The target is a branched-chain-amino-acid aminotransferase from Rhabditida.

Target sequence: MVGKLAKDMGCQQALWLYDSDEKITEAGTMNIFVYWINEQGEEELVTPPLTDGLILPGITRDSILEIANEWKKFKVTERYPTMAEIKRSLKEKRLLQMFGSGTACAVVPVNRILYKNIETNEYENLQIPTMEARPNFMLHLYNTITDIQYARQEWPGWMRDVI

Starting binder sequence: SEFEKYRKLMLKLVEDLKRIAKRLGSRLSEKDFRRIMAFLDSLMKNGKFPSSWEELEKVAEILGIRFVFVSV

The two are predicted to dock like this:
Amino acid sequence: MVGKLAKDMGCQQALWLYDSDEKITEAGTMNIFVYWINEQGEEELVTPPLTDGLILPGITRDSILEIANEWKKFKVTERYPTMAEIKRSLKEKRLLQMFGSGTACAVVPVNRILYKNIETNEYENLQIPTMEARPNFMLHLYNTITDIQYARQEWPGWMRDVI
Amino acid sequence: SEFEKYRKLMLKLVEDLKRIAKRLGSRLSEKDFRRIMAFLDSLMKNGKFPSSWEELEKVAEILGIRFVFVSV
Repeated sequence: MVGKLAKDMGCQQALWLYDSDEKITEAGTMNIFVYWINEQGEEELVTPPLTDGLILPGITRDSILEIANEWKKFKVTERYPTMAEIKRSLKEKRLLQMFGSGTACAVVPVNRILYKNIETNEYENLQIPTMEARPNFMLHLYNTITDIQYARQEWPGWMRDVI
Repeated sequence: SEFEKYRKLMLKLVEDLKRIAKRLGSRLSEKDFRRIMAFLDSLMKNGKFPSSWEELEKVAEILGIRFVFVSV
């Protein structure tokens, strides 16, 4: 399964940026998650909020937030990360993982952003060490989601009790 | 195949812009919304290369958004 997440090499999608402060919204049809050490020195998982109607309310997005909140290992925040924050966290080696989630139960790493600086018109190749993170929380999220689906397939009676 | 990758990416961007425009619909005049949607539909039919990137950027600007590329 890890190899499948990594095999998306060479596929490019748009990362959509909103407003002059370049709020990160979605990559294609995927909700976006950022896992980093924030400016207060805390480990944090960030995803854009649903409150302004700009972000698709993905079912996998909701599952990731529920799982991360149950883990209680790091802060979970619903807000827009900005490109300035991404670049700064990379420079300071605080950006740990960035990944997308679709309407399926897929978690997809974001490994590179080809960023165009609108003031200079120069491109920056931002390498994100998503698949090098230790611990690999993205992979742990993927495995947890997969295990829940497996339990639902293996124990139909259990599924009835949970619904 | 390089041409096919370019076309595939452009079609993805057009589809994304259509979804975003629909989400922003209440923030746009009906006239602007219809103009944007008609323009995006015409790009899919006519396949204008390579000027279509600049035109996509202009539509994004009208919507208050821009795009960068990611490798997933």

All structures and binding effects described here are computed predictions, not measurements.

## Variant 1: R19T

Problem: Would R19T be a step backward for this binder?

Solution: Yes, predicted binding worsens, so the starting sequence remains the parent. R19, in the binder's first helix, only grazes target G28 and T29, and threonine grazes just T29. Nearby, binder D16 loses its hydrogen bond to target W16, so the cost may be indirect.

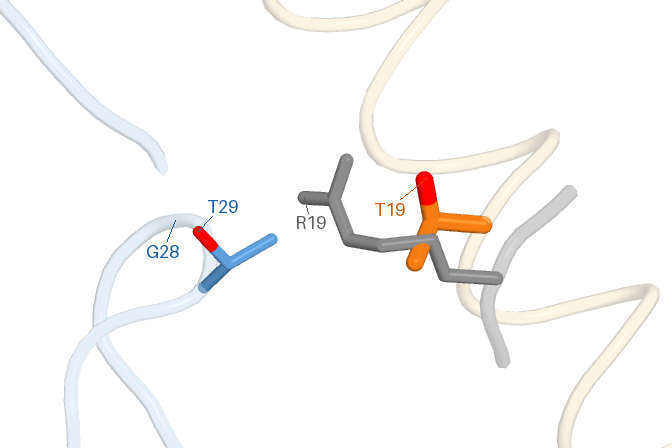
R19T near target G28 and T29, with the old side chain gray, the new one orange and target residues blue. Throughout, dashed lines are the polar contacts of just the one model drawn; the description keeps to bonds found in a majority of the models.

## Variant 2: F69I

Problem: Is F69I a favourable change?

Solution: Yes, it is predicted to be favourable, and this variant becomes the parent sequence. Position 69, in the binder's strand, keeps its backbone hydrogen bond to target L114, while isoleucine adds contact with target L5 and Q12. Binder Y6 and L9 also reach target L5, and binder E2 meets target A6. The smaller, branched side chain probably lets the target's helix settle closer.

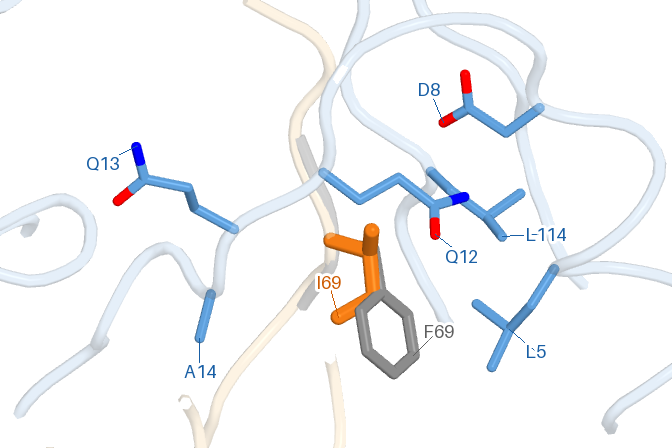
F69I with target L5, Q12 and L114.

## Variant 3: V70I

Problem: Would one expect V70I to bind less well than the parent sequence?

Solution: No, comparable binding is expected, and valine stays. Both strand residues form a backbone hydrogen bond with target Q13 and nestle among target Q13, L15, V110 and I113. The extra carbon finds no new partner.

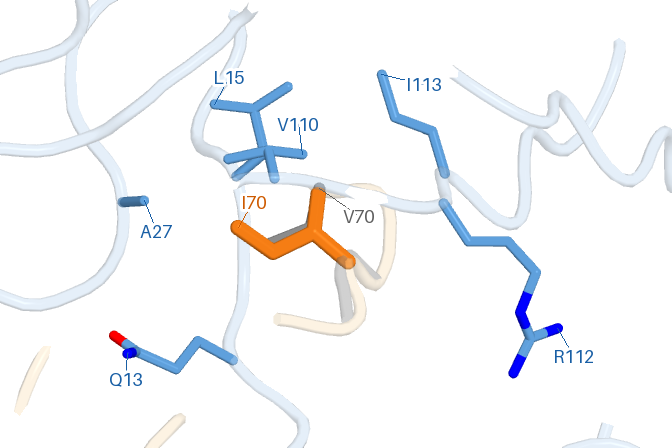
V70I among target Q13, L15, V110 and I113.

## Variant 4: L9I/R23K/L24I

Problem: Does L9I/R23K/L24I bind less well than the parent sequence?

Solution: Yes, less well in the prediction, and these first-helix edits are dropped. I9 leaves target L5 and Q13 and meets M9. K23 keeps the hydrogen bond to target L54's backbone but lacks arginine's salt bridge to target E26. Residue 24 moves from target L54 to Y18. Any of these could contribute.

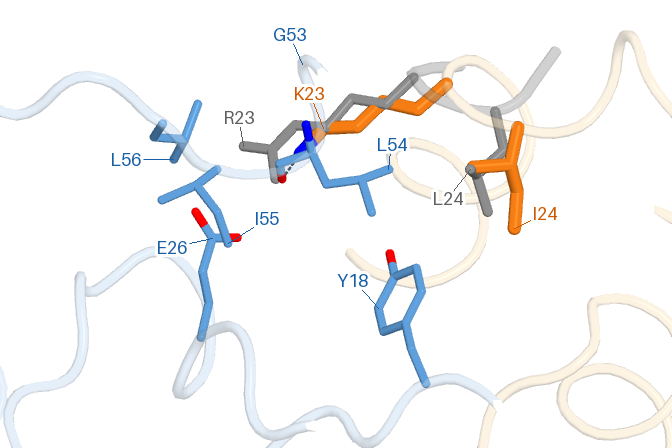
R23K and L24I near target Y18, E26 and L54.

## Variant 5: K5R

Problem: Where does K5R land relative to the parent sequence?

Solution: On par in predicted binding, so lysine stays. Binder K5, early in the first helix, has no lasting target contact. Arginine hydrogen-bonds to the backbone of target A6 and D8, but such bonds may gain little over bonds to water.

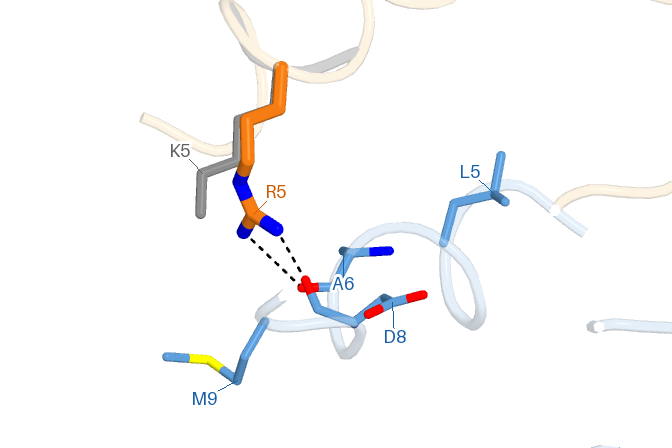
K5R near target A6 and D8.

## Variant 6: L9Y/E57D/F67M

Problem: Would L9Y/E57D/F67M set the binder back?

Solution: Yes, predicted binding worsens greatly, and the parent sequence stands. Y9 trades target L5, Q12 and Q13 for M9. In the third helix, the shorter D57 loses the salt bridge to target K116. M67 still touches target A14 and W16, though without an aromatic ring. The loss cannot be assigned to one edit.

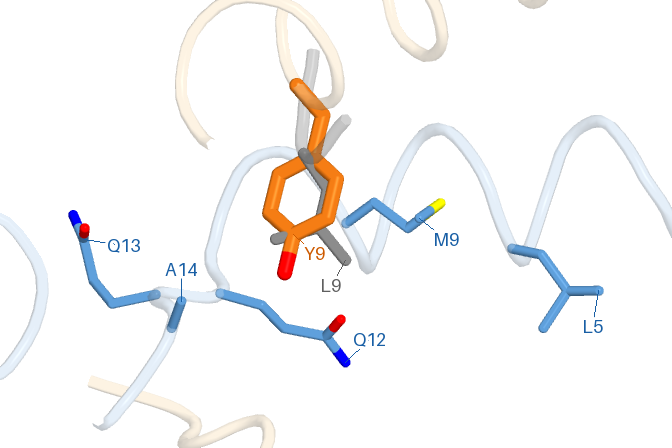
L9Y with target L5, M9, Q12 and Q13.

## Variant 7: E2N

Problem: Does E2N favour binding?

Solution: It is predicted to be neutral and is not kept. At the start of the binder's first helix, either residue rests against target A6, a contact that apparently needs no charge.

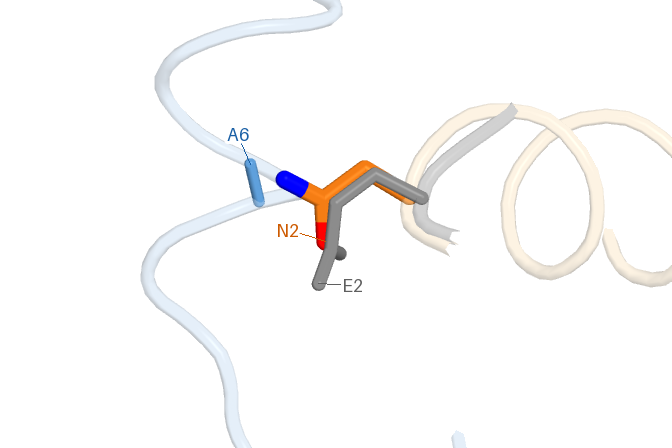
E2N beside target A6.

## Variant 8: D16E/I65F/V72T

Problem: Would one anticipate weaker binding from D16E/I65F/V72T?

Solution: No, better binding is predicted, and this becomes the parent sequence. Binder E16 retains aspartate's hydrogen bond to target W16 and contact with G28. In the strand, F65 adds target L17 to the W16 and Y18 that isoleucine touched. T72 gives up nonpolar contact with target C11 and V110 but offers its hydroxyl to the C11 backbone. The broader ring and added hydrogen bond may both help, though neither is tested alone.

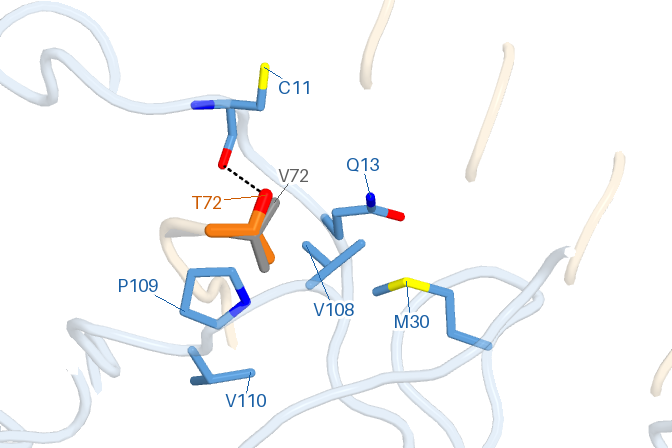
V72T with target C11, V108 and V110.

## Variant 9: V70I

Problem: On this new background, does V70I bind less well than the parent sequence?

Solution: No, it is modelled to bind about as well, and valine again stays. Contacts with target Q13, L15, V110 and I113 are unchanged, suggesting that valine already fills this site adequately.

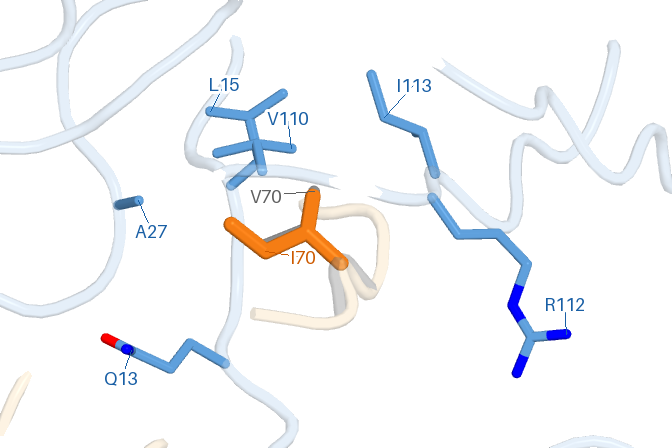
V70I with target Q13, L15, V110 and I113.

## Variant 10: L13P/F65W/R66Q

Problem: Where does L13P/F65W/R66Q stand against the parent sequence?

Solution: Far below it in predicted binding, so it is discarded. P13 only brushes target W16, which leucine leaned against, and proline may disrupt the binder's helix. W65 adds contact with target T25. Q66 keeps the backbone bond to target L17 but loses the salt bridge to target E22, the hydrogen bond to K116's backbone and the contact with I118. The effects cannot be separated.

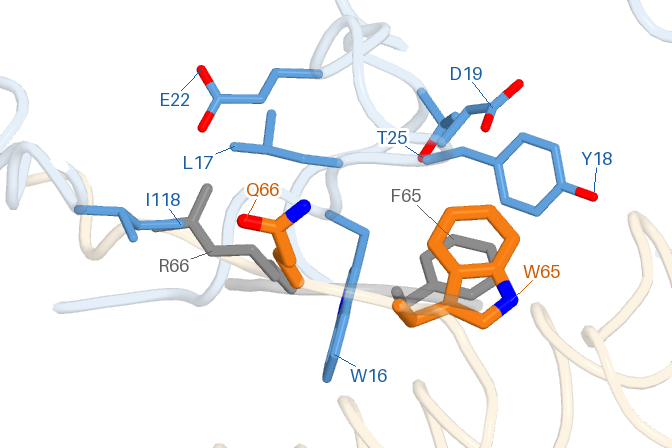
R66Q and F65W near target W16, L17, E22, T25 and I118.

## Variant 11: K8R/R19M/K58R

Problem: Would K8R/R19M/K58R be a step backward?

Solution: No, the prediction is more like standing still, and the parent sequence is retained. Binder positions 8 and 58 make no persistent target contact before or after. M19 lies against target T29, as arginine now does. Given the earlier threonine result, length may matter more than charge here.

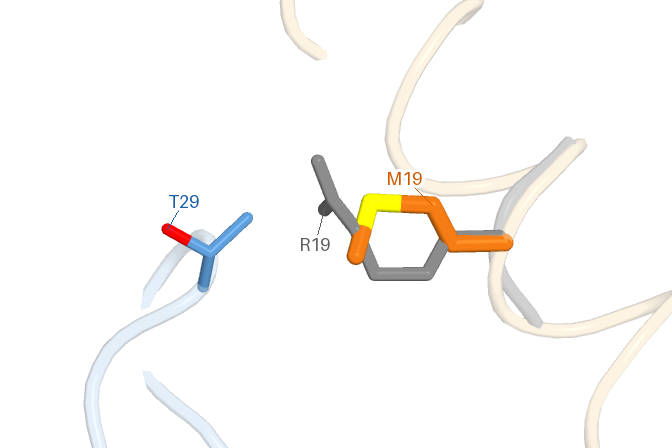
R19M beside target T29.

## Variant 12: S71T

Problem: Is S71T favourable for binding?

Solution: It is predicted neither to help nor to harm, so serine stays. Both strand residues hydrogen-bond to target D8 and pair through the backbone with target N111 and R112. Threonine adds contact with target D8 and G10, to no evident benefit.

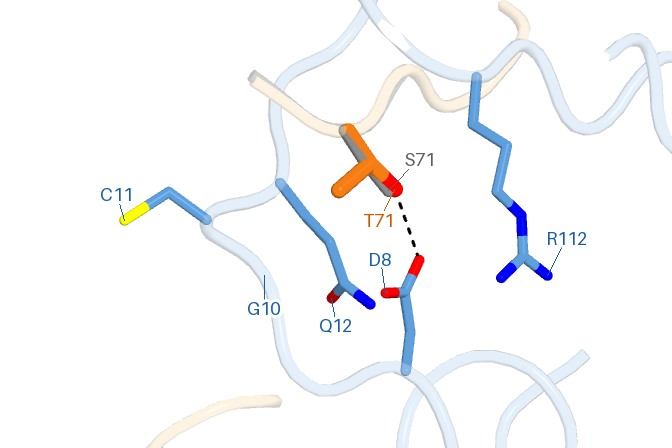
S71T with target D8, G10 and R112.

## Variant 13: K5R

Problem: Should we expect K5R to weaken the current parent sequence's binding?

Solution: No, similar binding is expected, and the edit is left out. Lysine now skims target D8, whereas arginine hydrogen-bonds to target A6's backbone. Again, a new bond at this edge brings no clear gain.

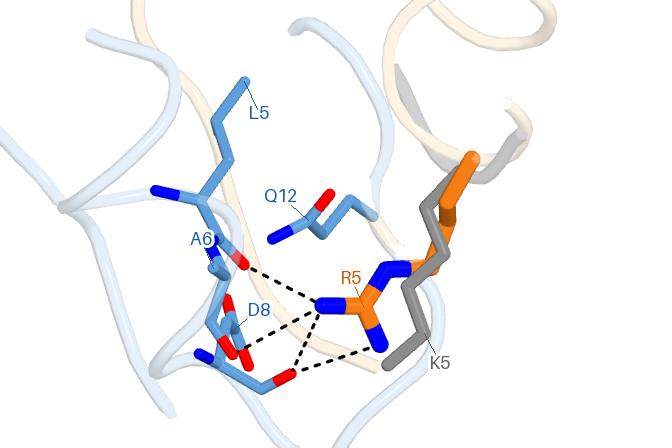
K5R beside target A6 and D8.

## Variant 14: V68I

Problem: Does V68I bind less well than the parent sequence?

Solution: No, about as well in the prediction, and valine is retained. Isoleucine preserves the strand's backbone bond to target L15 and its contacts with target L15, L17, I113 and Y115. It also reaches target M83, while binder F67 loses touch with target A14. This hydrophobic site seems to accept either size.

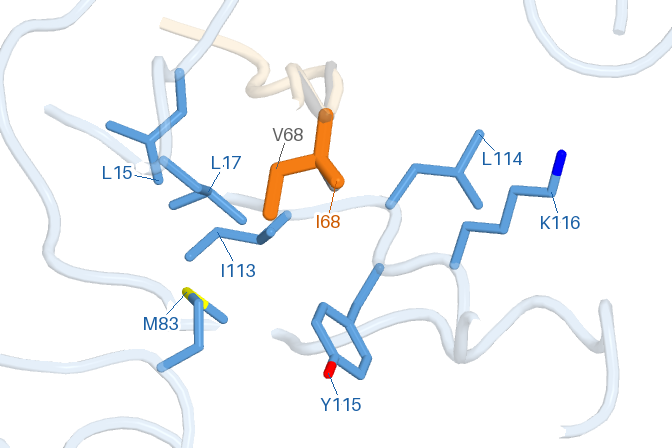
V68I among target L15, L17, M83, I113 and Y115.

## Variant 15: L9Y/R66W/S71H

Problem: Where does L9Y/R66W/S71H land relative to the parent sequence?

Solution: Far below it in computed binding, and none of the edits is kept. Y9 again leaves target L5 and Q13 and meets M9. W66 touches target D19 and I118 but forfeits the bonds to target E22 and K116. H71 swaps a hydrogen bond to target D8 for one to Q12. Tyrosine at 9 is suspect after appearing in another large drop, but is never tested alone.

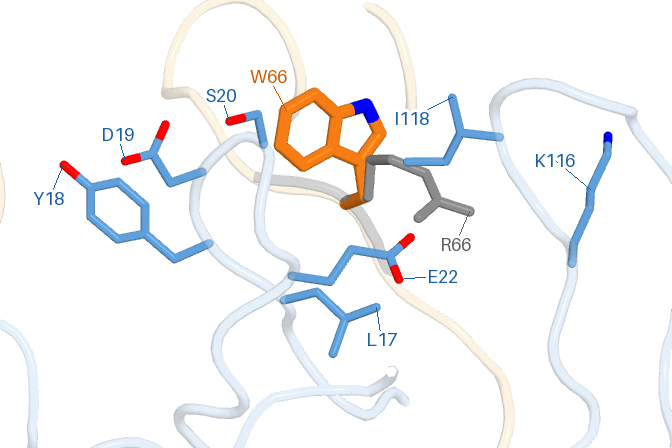
R66W near target D19, E22, K116 and I118.

## Variant 16: K8R

Problem: Would K8R alone set the binder back?

Solution: No, predicted binding holds about level, and lysine stays. Neither side chain engages the target steadily from this first-helix position, and both carry the same charge.

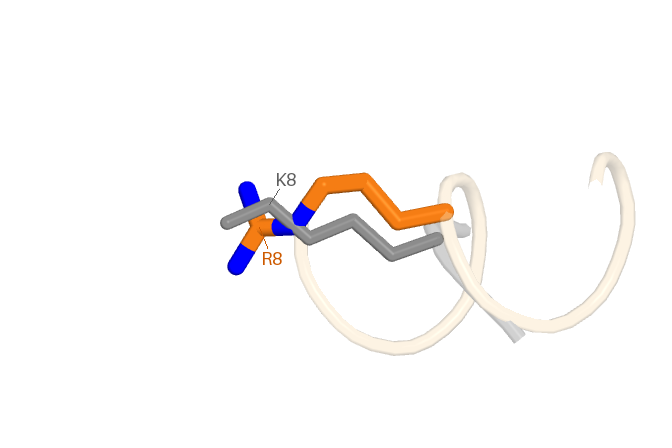
K8R, with no target residue close enough to be drawn.

## Variant 17: R66H

Problem: Is R66H a favourable change?

Solution: It is predicted to be neutral, so arginine stays. Histidine keeps the backbone bond to target L17 and the contact with I118, and replaces the salt bridge to target E22 with a hydrogen bond. The bond to target K116's backbone goes, while binder E57 regains its salt bridge to K116. A polar link to target E22, which glutamine and tryptophan lacked, may be enough.

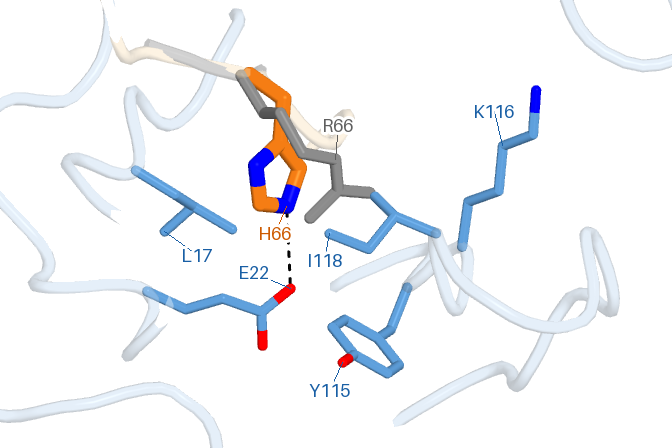
R66H with target L17, E22, K116 and I118.

## What this target wants

The best design overall is variant 8, carrying D16E/I65F/F69I/V72T, and it is predicted to bind far better than the start.

Final sequence: SEFEKYRKLMLKLVEELKRIAKRLGSRLSEKDFRRIMAFLDSLMKNGKFPSSWEELEKVAEILGFRFVIVST

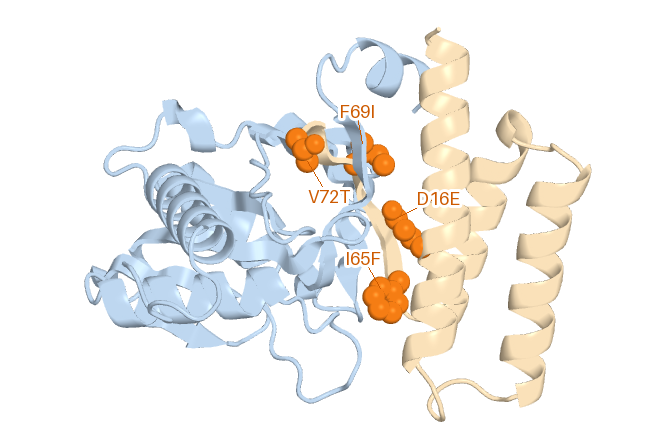
The final complex, with the target pale blue, the binder pale orange and the changed side chains as orange spheres.

The predictions favour a binder strand, residues 65 to 72, whose backbone pairs with target C11 to L17 and N111 to L114. Valine or isoleucine suits binder positions 68 and 70, facing target L15 and I113. Isoleucine at 69, against target L5, is the one edit predicted to help alone. Phenylalanine at 65 and threonine at 72 are favoured as a set with glutamate at 16. Position 66 accepts arginine or histidine, bonded to target E22, and 71 accepts serine or threonine, bonded to target D8.

In the modelled interface, binder L13, L17, I20, F65 and F67 give target W16 nonpolar cover, while binder E16 hydrogen-bonds to it. The predictions also favour keeping leucine at binder position 9 against target L5, a long side chain at 19, and arginine at 23 opposite target E26.

They disfavour threonine at binder position 19 and, with less certainty because these edits came in groups, tyrosine or isoleucine at 9, proline at 13, and glutamine or tryptophan at 66. The swaps tried at binder positions 2, 5, 8 and 58 bring no predicted gain.